Designing a minibinder against a tail fiber assembly protein

The target was a tail fiber assembly protein from Enterobacteriaceae.

Target sequence: MKEYITLNEQGFAETSGWIVCYLTKPDGEYIGFIDEFIPATAGLPAGAYIDEPPADEAGKAIIRVGDKWELVDDHRGETVYSTESGQPIEVKNLGDYPDNTTPLAPATPFDNWNGDAWVTDEAKLKAAKIAEAEFRKAQLRAQADSEIVWRQYAVDRQKATDEEAAALTEWQDYRLDLMRVDTLKPVWPTPPGELAS

Starting binder sequence: MTEEEKEELKKDLKEIYKLMKEINNDENYLEKFKKVKEILKKYKNFDYEKDVYELVHIAKKEGDDDLEIIAAALIAAFFPSLNEYWERFLQ

Here is the predicted structure of the unmutated complex.
């Protein structure tokens, strides 16, 4: 049977015995309680307290602030978004959400926060889509030209296989279709050797 | 990124944007396209998850619309399936 004691006014055990200790992390967050055996003349371990914390509440953590327990909001693990940059931020600290954040995710890189909502800059979004299509068209053109150049060489030297010569025609047709792609409204042709997926 | 790395990246992205505007209407495009590939090889280890928003944020903060547009366009063009596609594209 455990013999339970209390501490004197200076915080020391007059006799050896057991005390219920409420424990904290170094940062003060409550982590639970334990029966602790305290030898005569000893006091409480660091981060241990004898007053009972308040009951747990959903969405809250219990912290030690001075001589008192406090309930604080616990949003840790939630994702919010910077209203300045749109960057996602994982909440890592107890308390309120970080300043200048919103739970609303931006839809595009061109969204700007107006105080209430993300507003897309449609002109910049359109310009970026055109630039992406221009870049893709150039990549596909360069690929097609590399397939054409060596096959044309093989044909010109009368060393192409029948398959290589047929593929040359297919790559030339594809390249022609590529140059006609309108980057405002792209419809990409299928390259030779790729059946419709 | 250091301030020196940021300045070189901005310069390089603006040069890519200039070159890309010209390439698709240029019958002699290959030299310009080779230059774009050489620039992009400098950034083959670019961390798109980390650097996407930073790059766009820098461009917005400086009011540089061309940089903002090309940064977003390049990231969108290469972001999916980055490892395999980048290796084929850059050799």
């Amino acid at each position: 049977m455990k013999e339970y004691i209390t501490l004197n006014e200076q915080g020391f055990a007059e006799t050896s015995g057991w005390i219920v200790c409420y424990l904290t992390k170094p940062d003060g967050e409550y982590i639970g309680f334990i029966d602790e055996f305290i030898p005569a003349t000893a006091g409480l371990p660091a981060g241990a307290y004898i007053d009972e914390p308040p009951a747990d509440e959903a969405g809250k953590a219990i912290i030690r602030v001075g001589d008192k327990w406090e309930l604080v909001d616990d949003h840790r693990g939630e994702t919010v978004y910077s209203t300045e940059s749109g960057q996602p931020i994982e909440v890592k600290n107890l308390g309120d959400y970080p300043d200048n954040t919103t739970p609303l995710a931006p839809a595009t890189p061109f969204d700007n926060w107006n105080g209430d909502a993300w507003v897309t800059d449609e002109a910049k979004l359109k310009a970026a889509k055109i630039a992406e299509a221009e870049f893709r068209k150039a990549q596909l053109r360069a690929q097609a030209d590399s397939e054409i150049v060596w096959r044309q060489y093989a044909v010109d030297r009368q060393k192409a296989t029948d398959e290589e010569a047929a593929a040359l025609t297919e790559w030339q047709d594809y390249r022609l279709d590529l140059m006609r792609v309108d980057t405002l409204k792209p419809v990409w042709p299928t390259p030779p050797g790729e059946l419709a997926s | 990124m250091t301030e020196e790395e940021k300045e070189e990246l901005k310069k390089d992205l603006k040069e890519i944007y200039k070159l890309m505007k010209e390439i698709n209407n240029d019958e002699n495009y290959l030299e310009k396209f080779k230059k774009v590939k050489e620039i992009l090889k400098k950034y083959k280890n670019f961390d798109y998850e980390k650097d996407v928003y930073e790059l766009v944020h820098i461009a917005k903060k400086e009011g540089d619309d061309d940089l903002e547009i090309i940064a977003a366009a390049l990231i969108a063009a290469f972001f999916p399936s980055l490892n395999e596609y980048w290796e084929r594209f850059l050799q």

Every structure and every effect on binding described here was predicted by computer rather than measured.

The first candidate made two substitutions in the binder's fourth helix, Asp65 to Ser and Ala76 to Asn. Asp65 had formed a salt bridge with target Lys124, and Ala76 had rested against target Glu132. Introducing the pair was predicted to leave binding intact, so the starting design remained the running best. Ser65 only grazed Lys124, while Asn76 stayed against Glu132. The lost salt bridge may have been worth little, as is common for charges exposed to water.

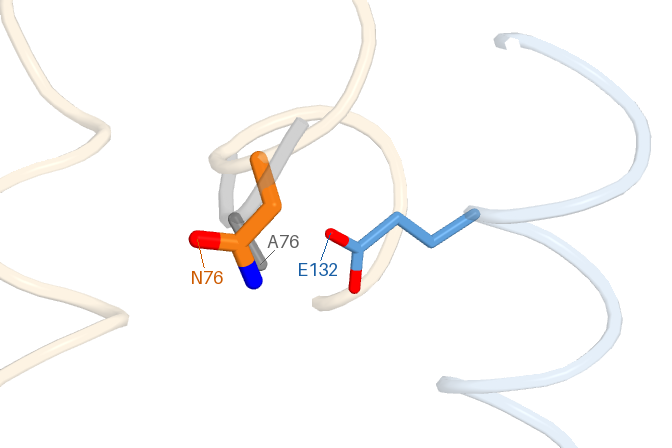
Ala76 to Asn beside target Glu132, with the old side chain in gray, the new one in orange and the target in blue. Here and below, any dashes link polar atoms that lie close in one sampled model; the discussion ignores those that don't recur across predictions.

Next came Leu30 to Ile, at a site in the binder's second helix that had no stable contact with the target. For this substitution, predicted binding was steady, and it was not kept. Ile30 also made no lasting contact, which probably explained the tolerance.

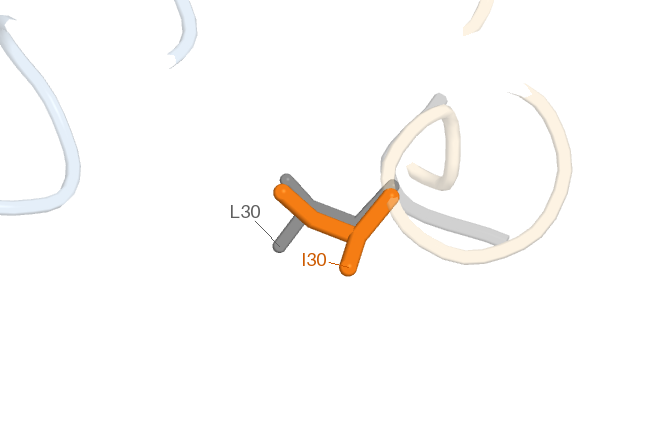
Leu30 to Ile, with no target residue near enough to draw.

In the binder's third helix, Lys50 to Thr replaced a side chain that just brushed target Gln87. The computed verdict was no change, and the running best stood. The shorter threonine lost that touch, suggesting that neither the lysine's reach nor its charge had mattered much.

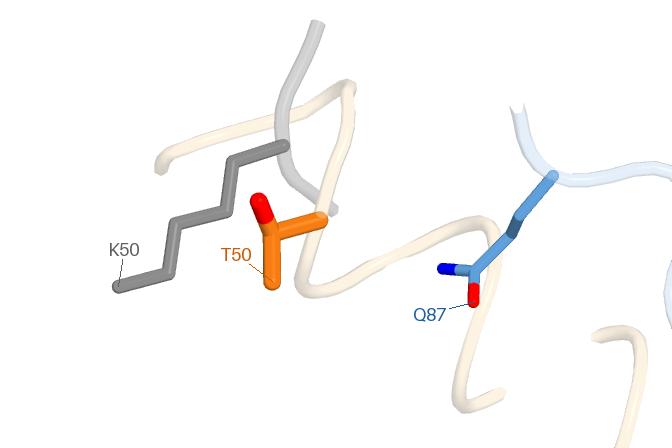
Lys50 to Thr, shown with target Gln87.

Farther along that helix, His57 to Asp removed a ring that lay against target Ser85. This substitution tended to leave modelled binding alone and was set aside. Asp57 only skimmed target Ser85 and Gln87, and binder Lys60 lost its hydrogen bond to the backbone of target Asp111. Neither that bond nor the ring appeared essential.

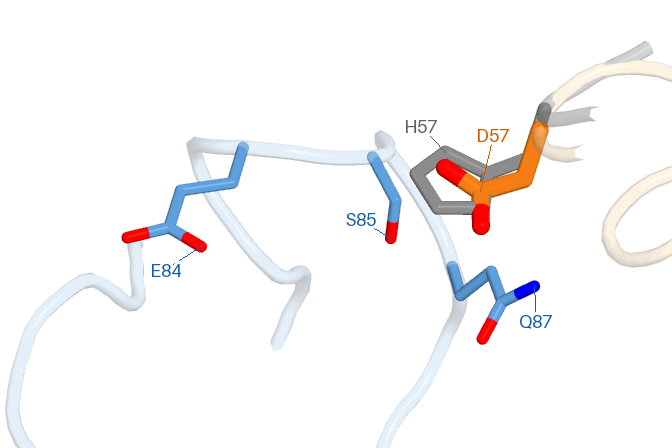
His57 to Asp, shown with target Glu84, Ser85 and Gln87.

Another candidate combined Asn24 to Phe, in the binder's first helix, with Lys50 to Asn. Asn24 had hydrogen-bonded to target Glu134 and to the backbone at Glu134 and Ala138, while nestling against target Lys137 and Ala138. Lys50 had only its light touch on target Gln87. The pair was flagged as probably looser than the running best in the prediction, and was dropped.

Phe24 leaned on Glu134 without any of those hydrogen bonds, and Asn50 still brushed Gln87. Binder Ile23 and Asp26 also lost their backbone bonds to target Arg141. A phenyl ring cannot bond as an amide does, and position 50 had tolerated threonine, so position 24 was the likelier cause, although it was not changed alone.

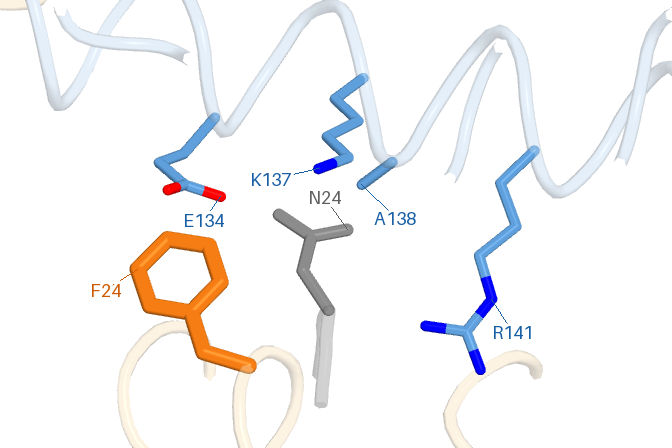
Asn24 to Phe, shown with target Glu134, Lys137, Ala138 and Arg141.

Ala77 to Ser added a hydroxyl where the binder's fourth helix met target Phe135. Per the model, it probably left recognition of the target intact, and it was not adopted. Ser77 gave up Phe135 for a faint contact with target Glu132, so the alanine's small nonpolar contact had apparently contributed little.

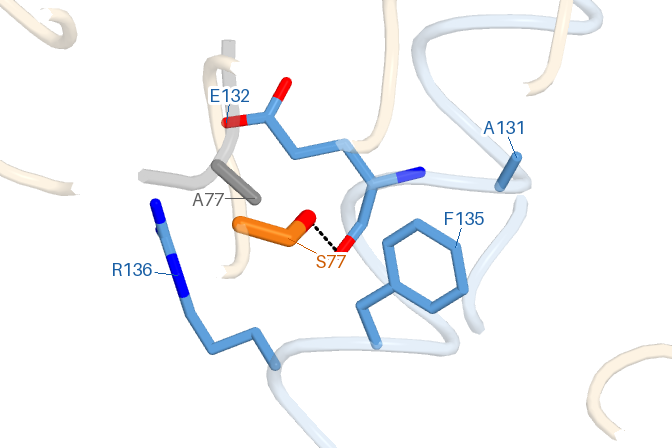
Ala77 to Ser, shown with target Ala131, Glu132, Phe135 and Arg136.

His57 to Gln revisited the binder ring next to target Ser85. Introducing glutamine was expected to preserve binding, and the running best stayed as it was. Gln57 settled against Ser85 too, plausibly because it resembles histidine in reach and polarity.

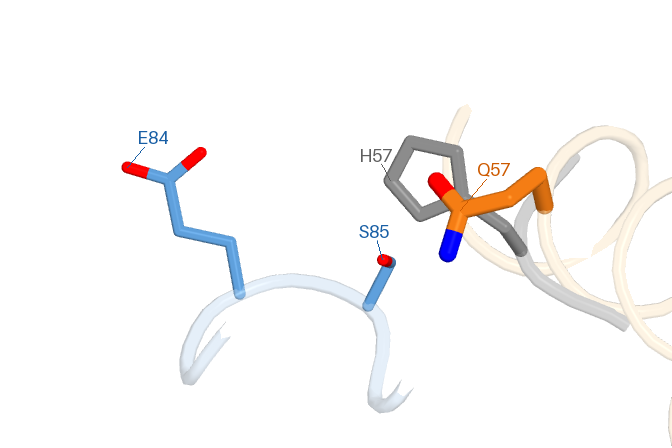
His57 to Gln, shown with target Glu84 and Ser85.

Phe33 to Met, in the binder's second helix, came with Glu68 to Tyr in its fourth. Phe33 had covered target Ala138, Gln139 and Ala142, while Glu68 had touched target Phe110 and formed a salt bridge with target Lys124. For this pair, computed binding held level, and neither was kept.

The binder shifted on the target. Met33 lay against target Phe135, Ala138 and Gln139, Tyr68 scarcely reached Lys124, and binder Lys60 lost its bond to the backbone of target Pro109. New contacts, including binder Leu30 with target Ala142 and binder Val52 with target Pro109, may have offset the losses.

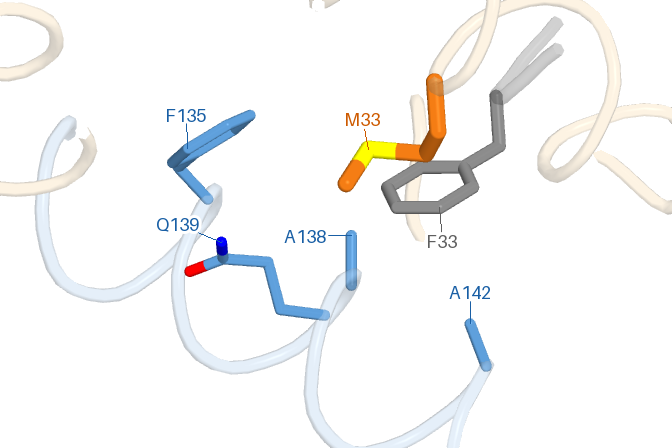
Phe33 to Met, shown with target Phe135, Ala138, Gln139 and Ala142.

The next candidate paired Met20 to Tyr in the binder's first helix with Lys60 to Tyr in its third. Met20 had rested on target Phe135, and Lys60 had hydrogen-bonded to the backbone of target Pro109 and Asp111. With both introduced, the predicted verdict was impairment, and the candidate was discarded.

Tyr20 still met Phe135, but Tyr60 lay against target Asn112 without the lysine's bonds. The backbone bonds from binder Ile23 and Asp26 to target Arg141 also disappeared. A flexible amine may suit the target's loop better than a stiff ring, though extra bulk at position 20 could equally have been responsible.

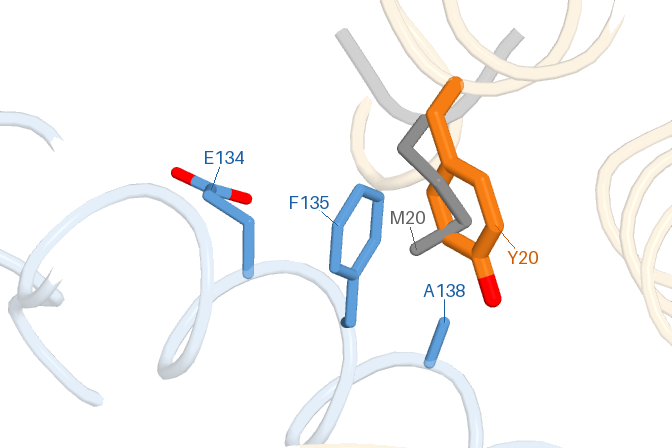
Met20 to Tyr, shown with target Glu134, Phe135 and Ala138.

Leu74 to Phe enlarged a side chain in the binder's fourth helix that touched target Phe135. It tended to make no difference to predicted binding and was not carried forward. Phe74 had no consistent target contact, while binder Leu90 picked up target Lys129, perhaps compensating.

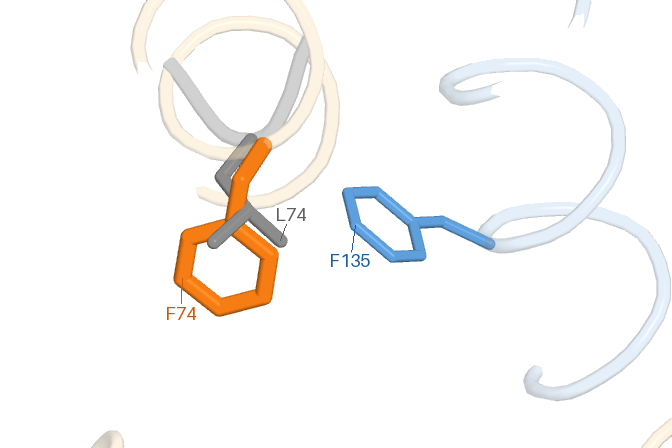
Leu74 to Phe, shown with target Phe135.

His57 to Ala cut the binder's ring beside target Ser85 down to a methyl group. The model flagged it as probably indistinguishable from the running best, which stayed in place. Ala57 hardly reached Ser85. With aspartate, glutamine and alanine all tolerated, this side chain seemed to carry little of the interface.

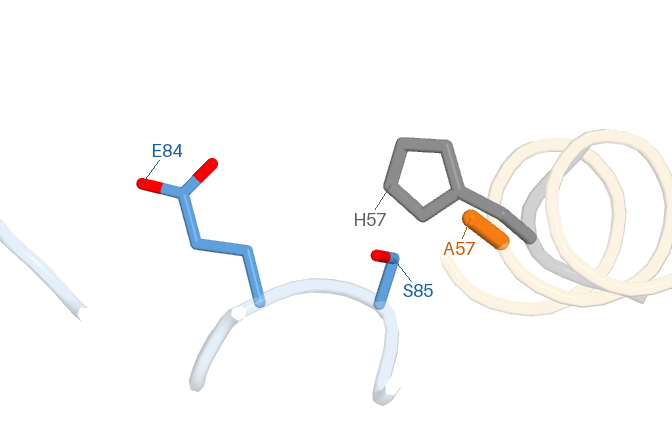
His57 to Ala, shown with target Glu84 and Ser85.

Phe33 to Tyr was then tried with Glu54 to Asn. Binder Phe33 had sat on target Ala138, Gln139 and Ala142, and Glu54, in the binder's third helix, had grazed target Gln87. According to the model, recognition was probably unaffected, and the pair was left behind. Tyr33 held Gln139 and Ala142 but not Ala138, and Asn54 still grazed Gln87. As with methionine, a large, mostly nonpolar side chain at position 33 appeared sufficient.

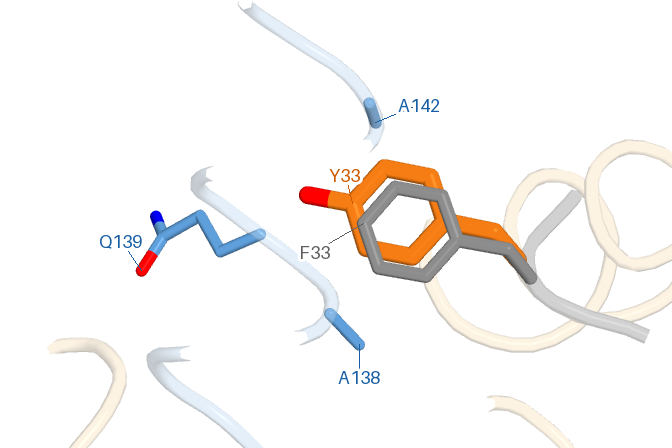
Phe33 to Tyr, shown with target Ala138, Gln139 and Ala142.

Ala72 to Val and Ala77 to Val both fell in the binder's fourth helix, where the alanines had touched target Phe110 and Phe135, respectively. Introducing them was predicted to raise binding, and this candidate became the running best.

Val72 spanned target Pro109 and Phe110, and Val77 spanned target Glu132 and Phe135. Binder Phe33 also reached Phe135, and binder Ile69 reached target Lys124. The branched side chains probably filled space that the alanines had left open, though neither could be credited alone. Binder Ile23 and Asp26 lost their backbone bonds to target Arg141 here too, so that loss by itself was a doubtful explanation for the earlier setbacks.

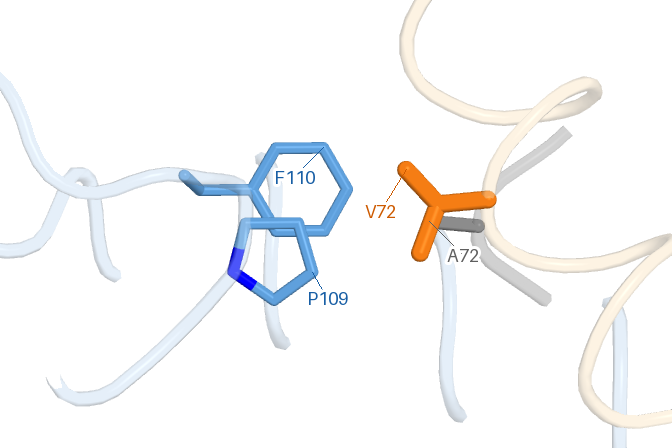
Ala72 to Val, shown with target Pro109 and Phe110.

On this new background, a candidate made Glu68 to Ser and Val77 to Ser. Binder Glu68 had touched target Phe110 and paired with the charge of target Lys124, while Val77 had lain across target Glu132 and Phe135. For the two serines, predicted binding was about the same, so the running best kept Glu68 and both valines.

Ser68 made only glancing contacts, Ser77 still touched Phe135, and binder Val56 and Leu74 gained contacts with target Pro109 and Phe135, respectively. The salt bridge again looked dispensable. The result also hinted that Val72 mattered more than Val77, but the accompanying change at position 68 left that unsettled.

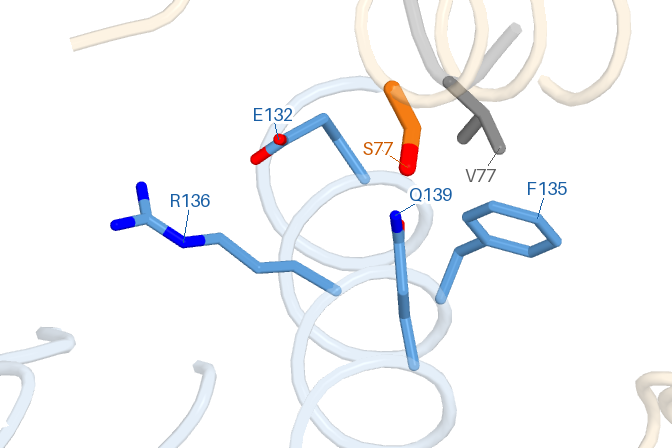
Val77 to Ser, shown with target Glu132, Phe135, Arg136 and Gln139.

Leu13 to Phe altered a site in the binder's first helix that had no lasting contact with the target. With it introduced, the computed verdict for binding was improvement, and it joined the valines in the running best. Phe13 made no steady target contact either, and the only gain was between binder His57 and target Glu84. That contact had also appeared in neutral candidates, so the contacts did not explain the result. The larger ring might have adjusted the binder's own packing.

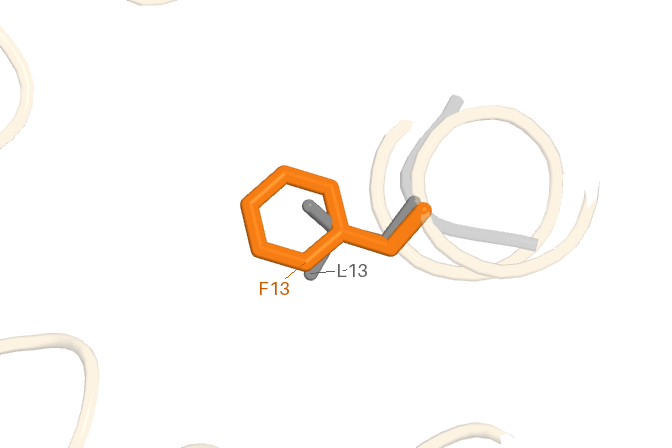
Leu13 to Phe, with no target residue within drawing range.

The best design overall carried Leu13 to Phe, Ala72 to Val and Ala77 to Val. It was predicted to bind better than the start, with moderate confidence in the modelled interface.

Final binder sequence: MTEEEKEELKKDFKEIYKLMKEINNDENYLEKFKKVKEILKKYKNFDYEKDVYELVHIAKKEGDDDLEIIAVALIAVFFPSLNEYWERFLQ

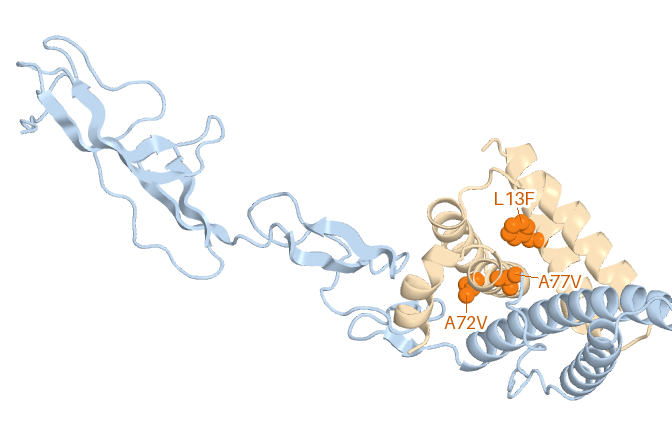
The whole final complex, with the target in pale blue, the binder in pale orange and the side chains that differ from the start as orange spheres.

The predictions favored a binder that laid nonpolar side chains along the target helix around Phe135 and against the target loop at Pro109 and Phe110. Binder Met20, Phe33, Val36, Val77 and Phe78 surrounded Phe135, while binder Val72, Trp86 and Phe89 met the loop. Valines at binder positions 72 and 77 were favored together over alanines, although 77 also accepted serine. Position 33 took several large, mostly nonpolar residues, and position 13, away from the interface, did better with phenylalanine than leucine.

Among the binder's polar contacts, the predictions favored keeping a small amide at position 24 for target Glu134 and a lysine at position 60 for the target loop's backbone. Binder Tyr29 also hydrogen-bonded to target Asp145, but was never varied. The salt bridges to target Lys124 and binder positions 50, 54 and 57 were forgiving. The substitutions to avoid appeared to be aromatic rings in place of the hydrogen-bonding side chains at 24 and 60, and possibly tyrosine at 20, though each was seen only as part of a pair.